# Nanobody substitutions against a UPF0033 domain-containing protein

The target is a UPF0033 domain-containing protein: MAEANEELDVRGLNCPQPILRLRVGLKKIKPGQVLQVIATDPGSTRDIMTFCEQTDNTLLSSSQEAGNYIFFIQKD

The starting nanobody, numbered sequentially along its chain: QVQLVESGGGLVQAGGSLRLSCAASGRFSSINAMGWFRQAPGKERDIVAAIRVRDGGTYYADSVKGRFTISRDNAKNTVYLQMNSLKPEDTAVYYCNATYRDAYDGGPRPSWGQGTQVTVSS

Backbone model:
């Protein structure tokens, strides 16, 4: 059972598409809710960290499994 | 780098309680958020609870709200998960994870650690 409030799959997409899709995905949730993001672009970790730093969003987890980059982002 | 050490898992009967601990060591002035995640057999690893360092804001999965409490000891860089009213469906390996604000560590982070097993019997 997925406990994140929304999932965003951006595998196969390269900069800037993961961040553009992240902005759209965050509009689907309310403040305090969590979006799980799955990406394959190796630059996604830095891009998402920078995005969260520059916006009202908190990166709760950043990990790498089986060639995927997985993030949990809380909307502030 | 920061190392995270999980502890406190075990076997407990339904309705019982456990307290998990996760201690951060090493370079820890940069921690942005800490959280607990769990993976049951045959399922994906998923978020359980998290806490933001800057303001102490928390998140709880709906399945654990009212039963689990995340807290942080700022002086020890330790996060706890108090698990009350445990159910068999809480059985999983529990993992601690953290994110950092250190610009020098902007690259991908290591995979999950070993975790701590929680088993809830009926």
């Amino acid at each position: 059972m997925a406990e994140a409030n929304e999932e965003l799959d951006v595998r196969g997409l390269n900069c800037p598409q993961p961040i553009l899709r992240l902005r759209v995905g965050l509009k689907k949730i309310k403040p305090g809710q969590v979006l799980q993001v799955i990406a394959t672009d190796p630059g996604s970790t830095r891009d998402i960290m920078t995005f969260c730093e520059q916006t009202d969003n908190t990166l709760l987890s950043s990990s790498q499994e089986a060639g995927n980059y997985i993030f949990f982002i809380q909307k502030d | 780098q920061v190392q995270l050490v999980e502890s406190g898992g075990g076997l407990v009967q339904a309705g019982g309680s456990l307290r998990l601990s996760c201690a951060a060591s090493g370079r820890f002035s940069s921690i942005n958020a800490m959280g607990w995640f769990r993976q049951a057999p045959g399922k994906e690893r998923d978020i359980v609870a998290a806490i933001r360092v800057r303001d102490g804001g928390t998140y709880y999965a709906d399945s654990v709200k009212g039963r689990f409490t995340i807290s942080r000891d700022n002086a020890k860089n330790t996060v706890y998960l108090q698990m009350n009213s445990l159910k068999p469906e809480d059985t999983a390996v529990y993992y601690c994870n953290a994110t950092y604000r250190d610009a020098y560590d902007g690259g991908p982070r290591p995979s999950w650690g070993q975790g701590t097993q929680v088993t809830v019997s009926s």

Every structure here is a prediction, and every verdict on binding is computed from those structures rather than measured.

## P108L

We begin with P108L in the binder's CDR3, and the predicted consequence for complex formation is a large gain. Pro108 rests against the target's Tyr69. Leu108 instead packs against the target's Glu53 and Leu59, and hydrogen-bonds to Glu53 through its backbone. Leucine offers a longer hydrophobic side chain and the backbone NH that proline lacks, and both plausibly help. Contacts also shift elsewhere, with the binder's Arg101 reaching Glu53 and its Asn32 losing a hydrogen bond. This mutant becomes the parent sequence.

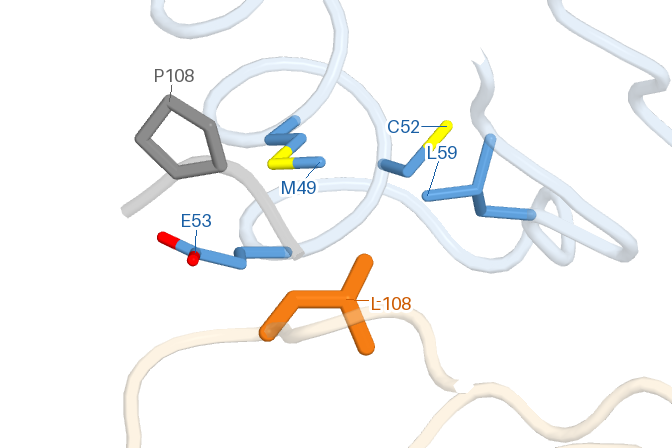
P108L, with the old binder laid onto the new pose, shows the old side chain in gray, the new in orange, and target Met49, Cys52, Glu53 and Leu59 in blue. These views use one predicted model apiece and draw its polar contacts as dashes; the text counts only contacts that most of the models share.

## T99V and P110H

The binder with T99V and P110H, both in CDR3, is predicted to underperform the parent sequence. Val99 still packs on the target's Leu59 and Leu60, but without threonine's hydroxyl it loses the hydrogen bond to the Leu59 backbone. His110 gains a bond to the target's Ser62 backbone while giving up proline's contact with Met49. Either substitution could be responsible, and we keep neither.

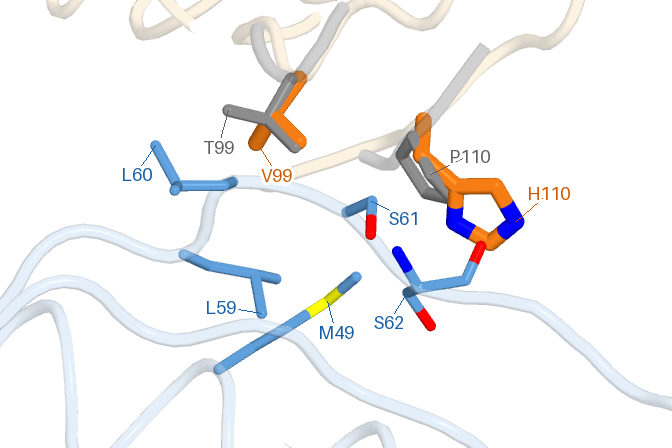
T99V and P110H are shown with target Met49, Leu59, Leu60, Ser61 and Ser62.

## A33R and Y59W

For the mutant with A33R in CDR1 and Y59W in CDR2, predicted binding shrinks sharply. In the parent sequence, Ala33 sits against the target's Leu60, while Tyr59 hydrogen-bonds to the target's Asn5 and Glu3 backbone and packs on Val34. The mutant cannot be placed reliably, so we have no new contacts to read. A long, charged arginine may not fit beside Leu60, but the pair is not separated here. Both are dropped.

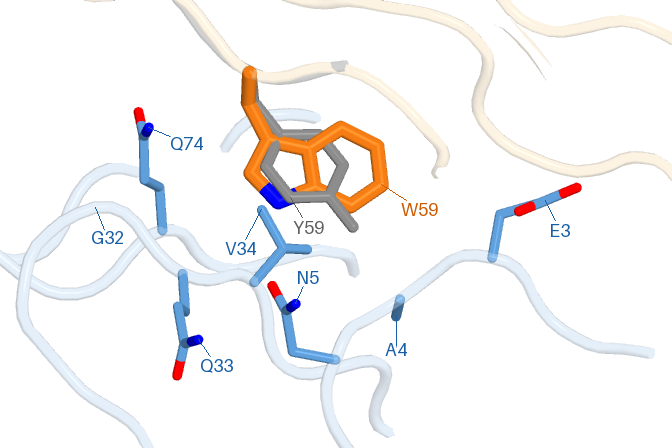
Y59W, with the mutant laid onto the earlier pose, appears near target Glu3, Asn5 and Val34.

## R101K

The modelled effect of R101K, in CDR3, is essentially neutral. Arg101 leans on the target's Glu53, whereas lysine keeps the positive charge but finds no lasting partner. That contact apparently contributes little, and the parent sequence stands.

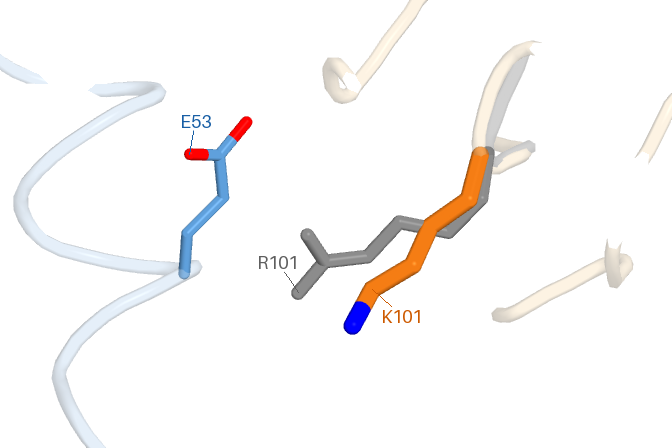
R101K is shown with target Glu53.

## I31L and R54K

Now take I31L in CDR1 with R54K in CDR2, where the prediction for complex formation is a gain. Neither residue at binder position 31 touches the target consistently. Lys54 keeps arginine's salt bridge to the target's Asp76 and its hydrogen bond to the Asp56 backbone, but drops the bond to Thr58. Meanwhile, the binder's Asn32 recovers its bond to the target's Leu59 backbone. The loops may settle better, though we cannot credit either substitution alone. Both enter the parent sequence.

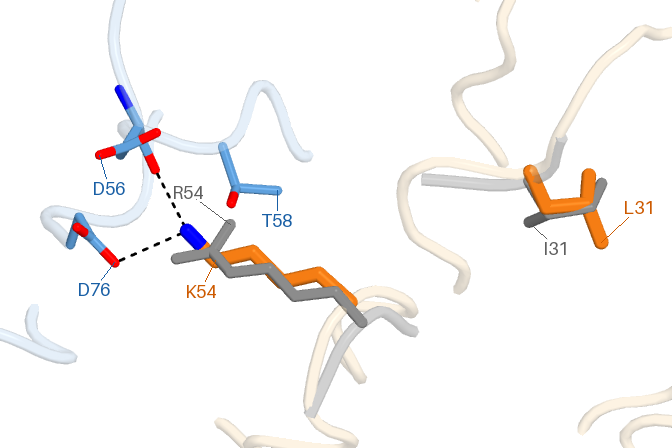
R54K, made with I31L, is shown with target Asp56, Thr58 and Asp76.

## P110N

The binder with P110N is expected to outbind the parent sequence. Pro110 packs on the target's Met49 and Ser62. Asn110 packs along Ser61 and Ser62 and hydrogen-bonds to the Ser62 backbone, while the binder's Leu108 takes over the Met49 contact. A compact polar residue seems to suit this exposed strand. Histidine made a similar bond in a mutant that fared worse, so fit may matter too, or T99V may have masked a benefit. We carry P110N forward.

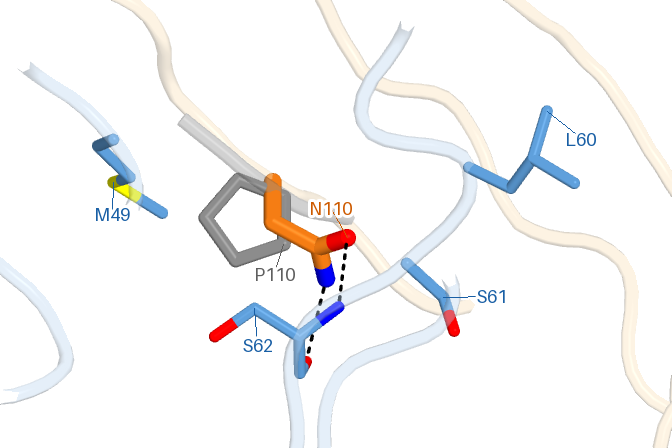
P110N is shown with target Met49, Leu60, Ser61 and Ser62.

## N32L and T99N

With N32L in CDR1 and T99N in CDR3, predicted binding strength falls steeply. The binder's Asn32 and Thr99 both hydrogen-bond to the target's Leu59 backbone. Leu32 has no side-chain donor and loses steady contact, and Asn99 merely packs on Leu59, letting go of Leu60. New salt bridges elsewhere do not make up the difference. Releasing this stretch of backbone is the likely cost, and both substitutions are discarded.

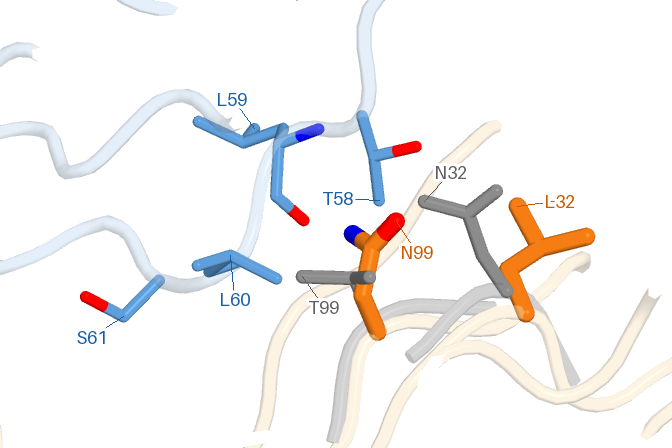
T99N and N32L are shown with target Thr58, Leu59, Leu60 and Ser61.

## N97D

The computed effect of N97D, at the base of CDR3, is detrimental. Asn97 packs on the target's Ser61, while aspartate only grazes Ser61 and Leu60. The two side chains are nearly the same shape, which suggests that a negative charge is unwelcome against this uncharged surface. Asn97 stays.

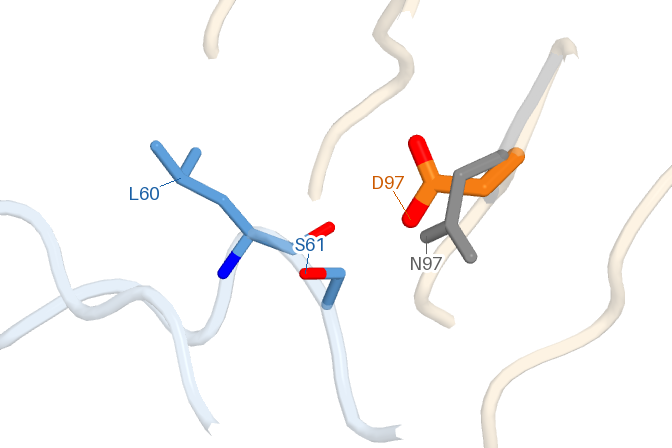
N97D is shown with target Leu60 and Ser61.

## G107A

For G107A, in CDR3, we predict no real difference in complex formation. Glycine and alanine both just brush the target's Glu53, so the added methyl group seems to have little to do. We keep glycine.

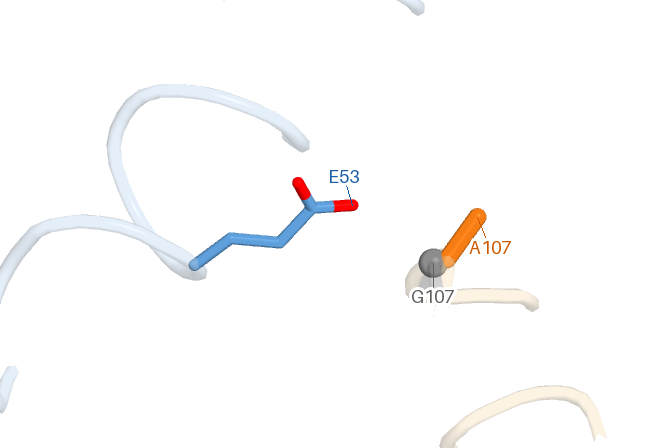
G107A is shown with target Glu53.

## N110V

The binder with N110V falls short of the parent sequence in the prediction. Valine still touches the target's Ser62, but loses asparagine's hydrogen bond to that backbone and its packing on Ser61. This supports the idea that the position benefits from a polar side chain, and Asn110 remains.

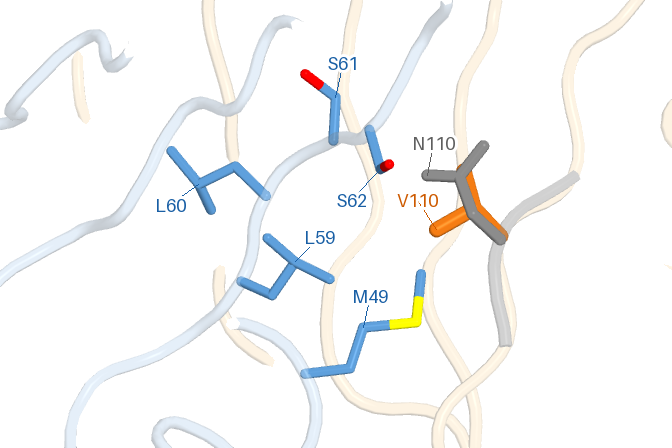
N110V is shown with target Met49, Ser61 and Ser62.

## R101S

In the R101S mutant, modelled binding holds about steady. Serine gives up arginine's contact with the target's Glu53, and now the charge is gone as well. Notice that the binder's Asn32 also loses its hydrogen bond, and Leu108 its touch on the target's Cys52, at no evident cost. Not every lost contact matters. The parent sequence is unchanged.

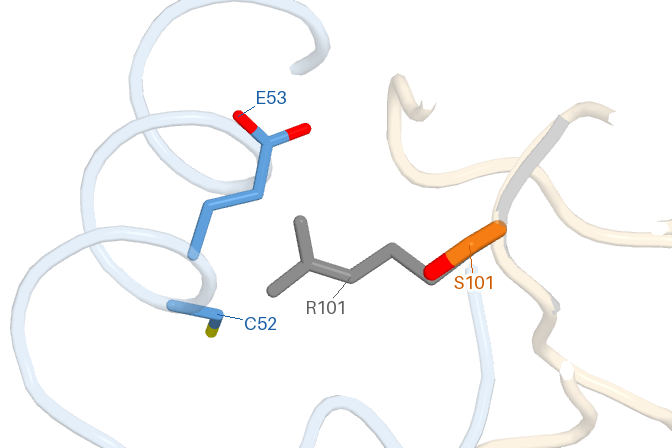
R101S is shown with target Cys52 and Glu53.

## Y59E

The predicted effect of Y59E is strongly detrimental. Glutamate keeps tyrosine's contact with the target's Val34, but loses the hydrogen bonds to Asn5 and the Glu3 backbone. It also replaces an aromatic ring with a negative charge near the target's acidic N-terminus, which probably adds to the damage. We keep Tyr59.

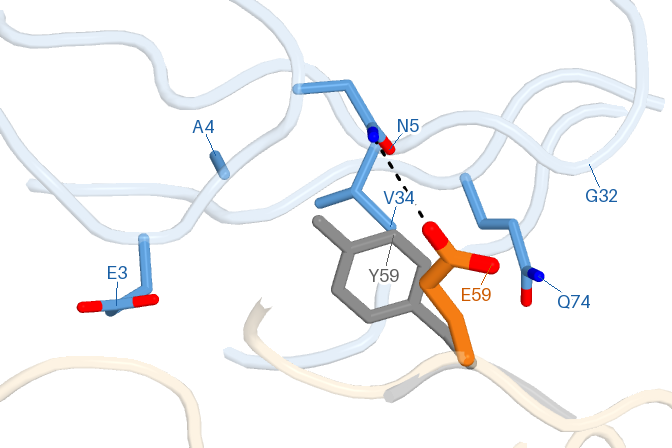
Y59E is shown with target Glu3, Asn5 and Val34.

## Y59W and L108F

Pair Y59W with L108F, and the computed result for complex formation is a loss. Trp59 packs on the target's Glu3, Ala4 and Val34 and keeps the hydrogen bond to Asn5, though not the one to Glu3. Phe108 retains the target's Met49 and Glu53, but loses leucine's contacts with Cys52 and Leu59 and its backbone bond to Glu53. The rigid ring may fit poorly against the helix, although this pair alone cannot tell us. Neither is kept.

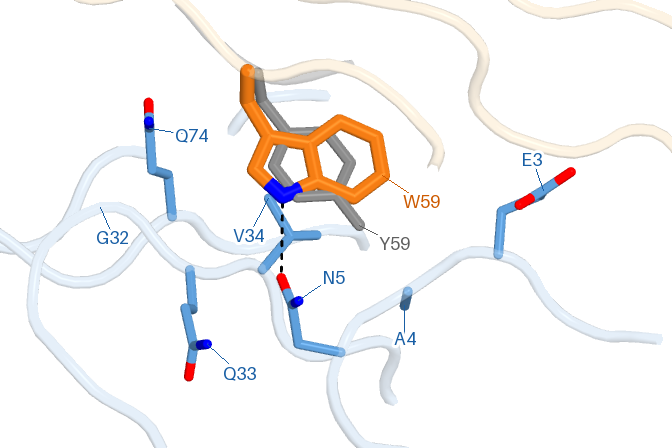
Y59W, from the mutant with L108F, is shown with target Glu3, Ala4, Asn5 and Val34.

## A50Y and R101Y

The binder with A50Y in CDR2 and R101Y in CDR3 is predicted to trail the parent sequence. Tyr50 packs on the target's Leu60, as alanine did, and Tyr101 only skims Glu53, where arginine packed. The binder's Asp46 also ends up near the like-charged Glu3 of the target. Since position 101 has tolerated other changes, crowding at 50 is a reasonable but unproven suspect. Both are set aside.

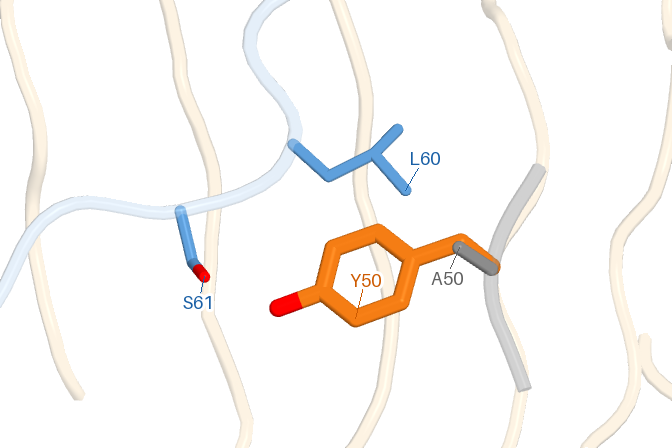
A50Y, from the mutant with R101Y, is shown with target Leu60 and Ser61.

## Y59W and L108I

With Y59W and L108I, expected binding strength persists at about the same level. Trp59 makes the same contacts as it did alongside Phe108. Ile108 misses the target's Met49 and Cys52, but preserves the Leu59 packing and the backbone bond to Glu53. Tryptophan can evidently be accommodated, which points to Phe108, and more tentatively Arg33, in the earlier losses. With nothing gained, the parent sequence stays.

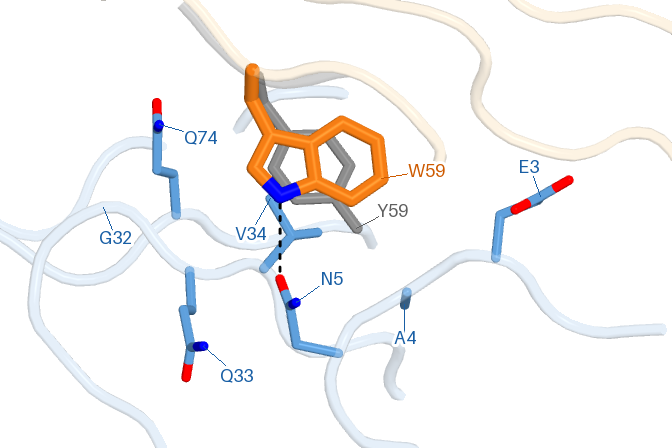
Y59W, from the mutant with L108I, is shown with target Glu3, Ala4, Asn5 and Val34.

## N97S

The effect of N97S on predicted binding is about neutral. Serine trades asparagine's packing on the target's Ser61 for a hydrogen bond to the Leu60 backbone. Set beside aspartate, this suggests that the position accepts small polar residues provided they are uncharged. We retain Asn97.

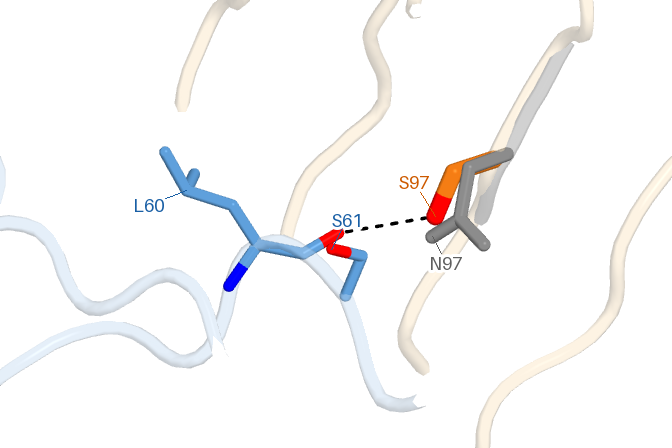
N97S is shown with target Leu60 and Ser61.

## K54D and Y59N

For K54D with Y59N, both in CDR2, the model gives a loss in complex formation. Asp54 reverses the charge and loses lysine's links to the target's Asp76 and Asp56. Asn59 still touches the target's Val34 and bonds to the Gly32 backbone, but abandons Glu3 and Asn5. The binder's Arg52 picks up the Asp76 salt bridge, apparently without compensating. Either substitution could do harm, and neither is adopted.

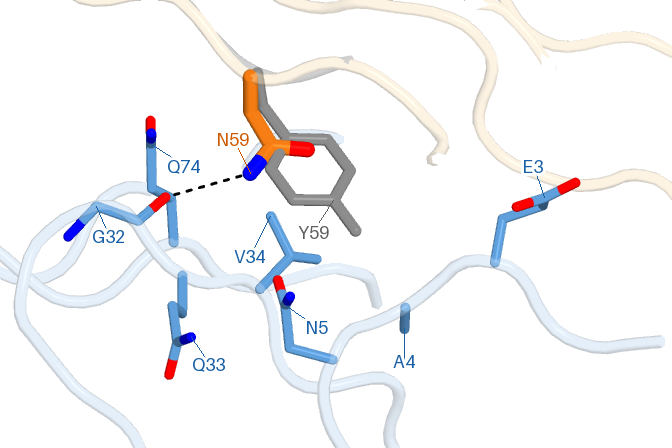
Y59N, from the mutant with K54D, is shown with target Glu3, Asn5, Gly32 and Val34.

## N32F

The binder with N32F is predicted to bind less well than the parent sequence. Phenylalanine cannot make asparagine's hydrogen bond to the target's Leu59 backbone and finds no stable contact instead. That bond was dispensable in the R101S mutant, so the bulky ring may also disturb its neighbours: the binder's Ala33, Lys54 and Arg101 all lose contacts. Asn32 stays.

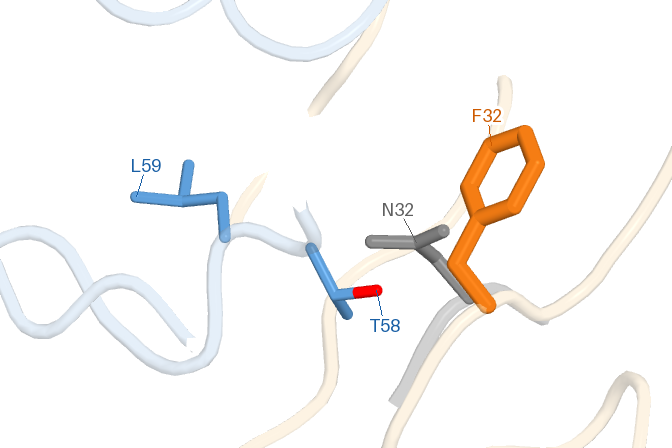
N32F is shown with target Thr58 and Leu59.

## What the predictions favor

The best design carries I31L, R54K, P108L and P110N. Its interface is modelled with confidence, and it is predicted to bind far better than the starting nanobody.

Its sequence is: QVQLVESGGGLVQAGGSLRLSCAASGRFSSLNAMGWFRQAPGKERDIVAAIRVKDGGTYYADSVKGRFTISRDNAKNTVYLQMNSLKPEDTAVYYCNATYRDAYDGGLRNSWGQGTQVTVSS

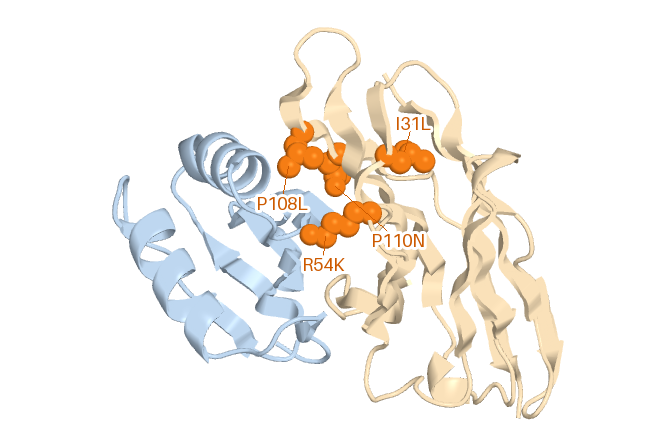
The final complex shows the target in pale blue, the binder in pale orange, and the substituted side chains as orange spheres.

So what does this target want? Along its strand from Leu59 to Ser62, the predictions favor compact, uncharged hydrogen-bonding residues: the binder's Asn32, Thr99 and Asn110, with asparagine or serine at 97. Against its Met49, Glu53 and Leu59, they favor an aliphatic residue with a free backbone NH at binder position 108, with leucine giving the largest predicted gain.

They also favor an aromatic hydrogen-bond donor at binder position 59, facing the target's Asn5 and Val34, and a positive charge at 54, facing its Asp76. The binder's framework completes the surface, with Phe37 and Ile47 on the target's Phe72 and Trp112 along the serines of the strand. Binder positions 101 and 107 show some latitude.

The predictions argue against acidic residues at binder positions 59 and 97, and against hydrophobic replacements at 32 and 110. On the weaker evidence of paired substitutions, they also discourage an acid at 54, replacing Thr99, phenylalanine at 108, and bulky side chains at 33 and 50, where alanines rest against the target's Leu60.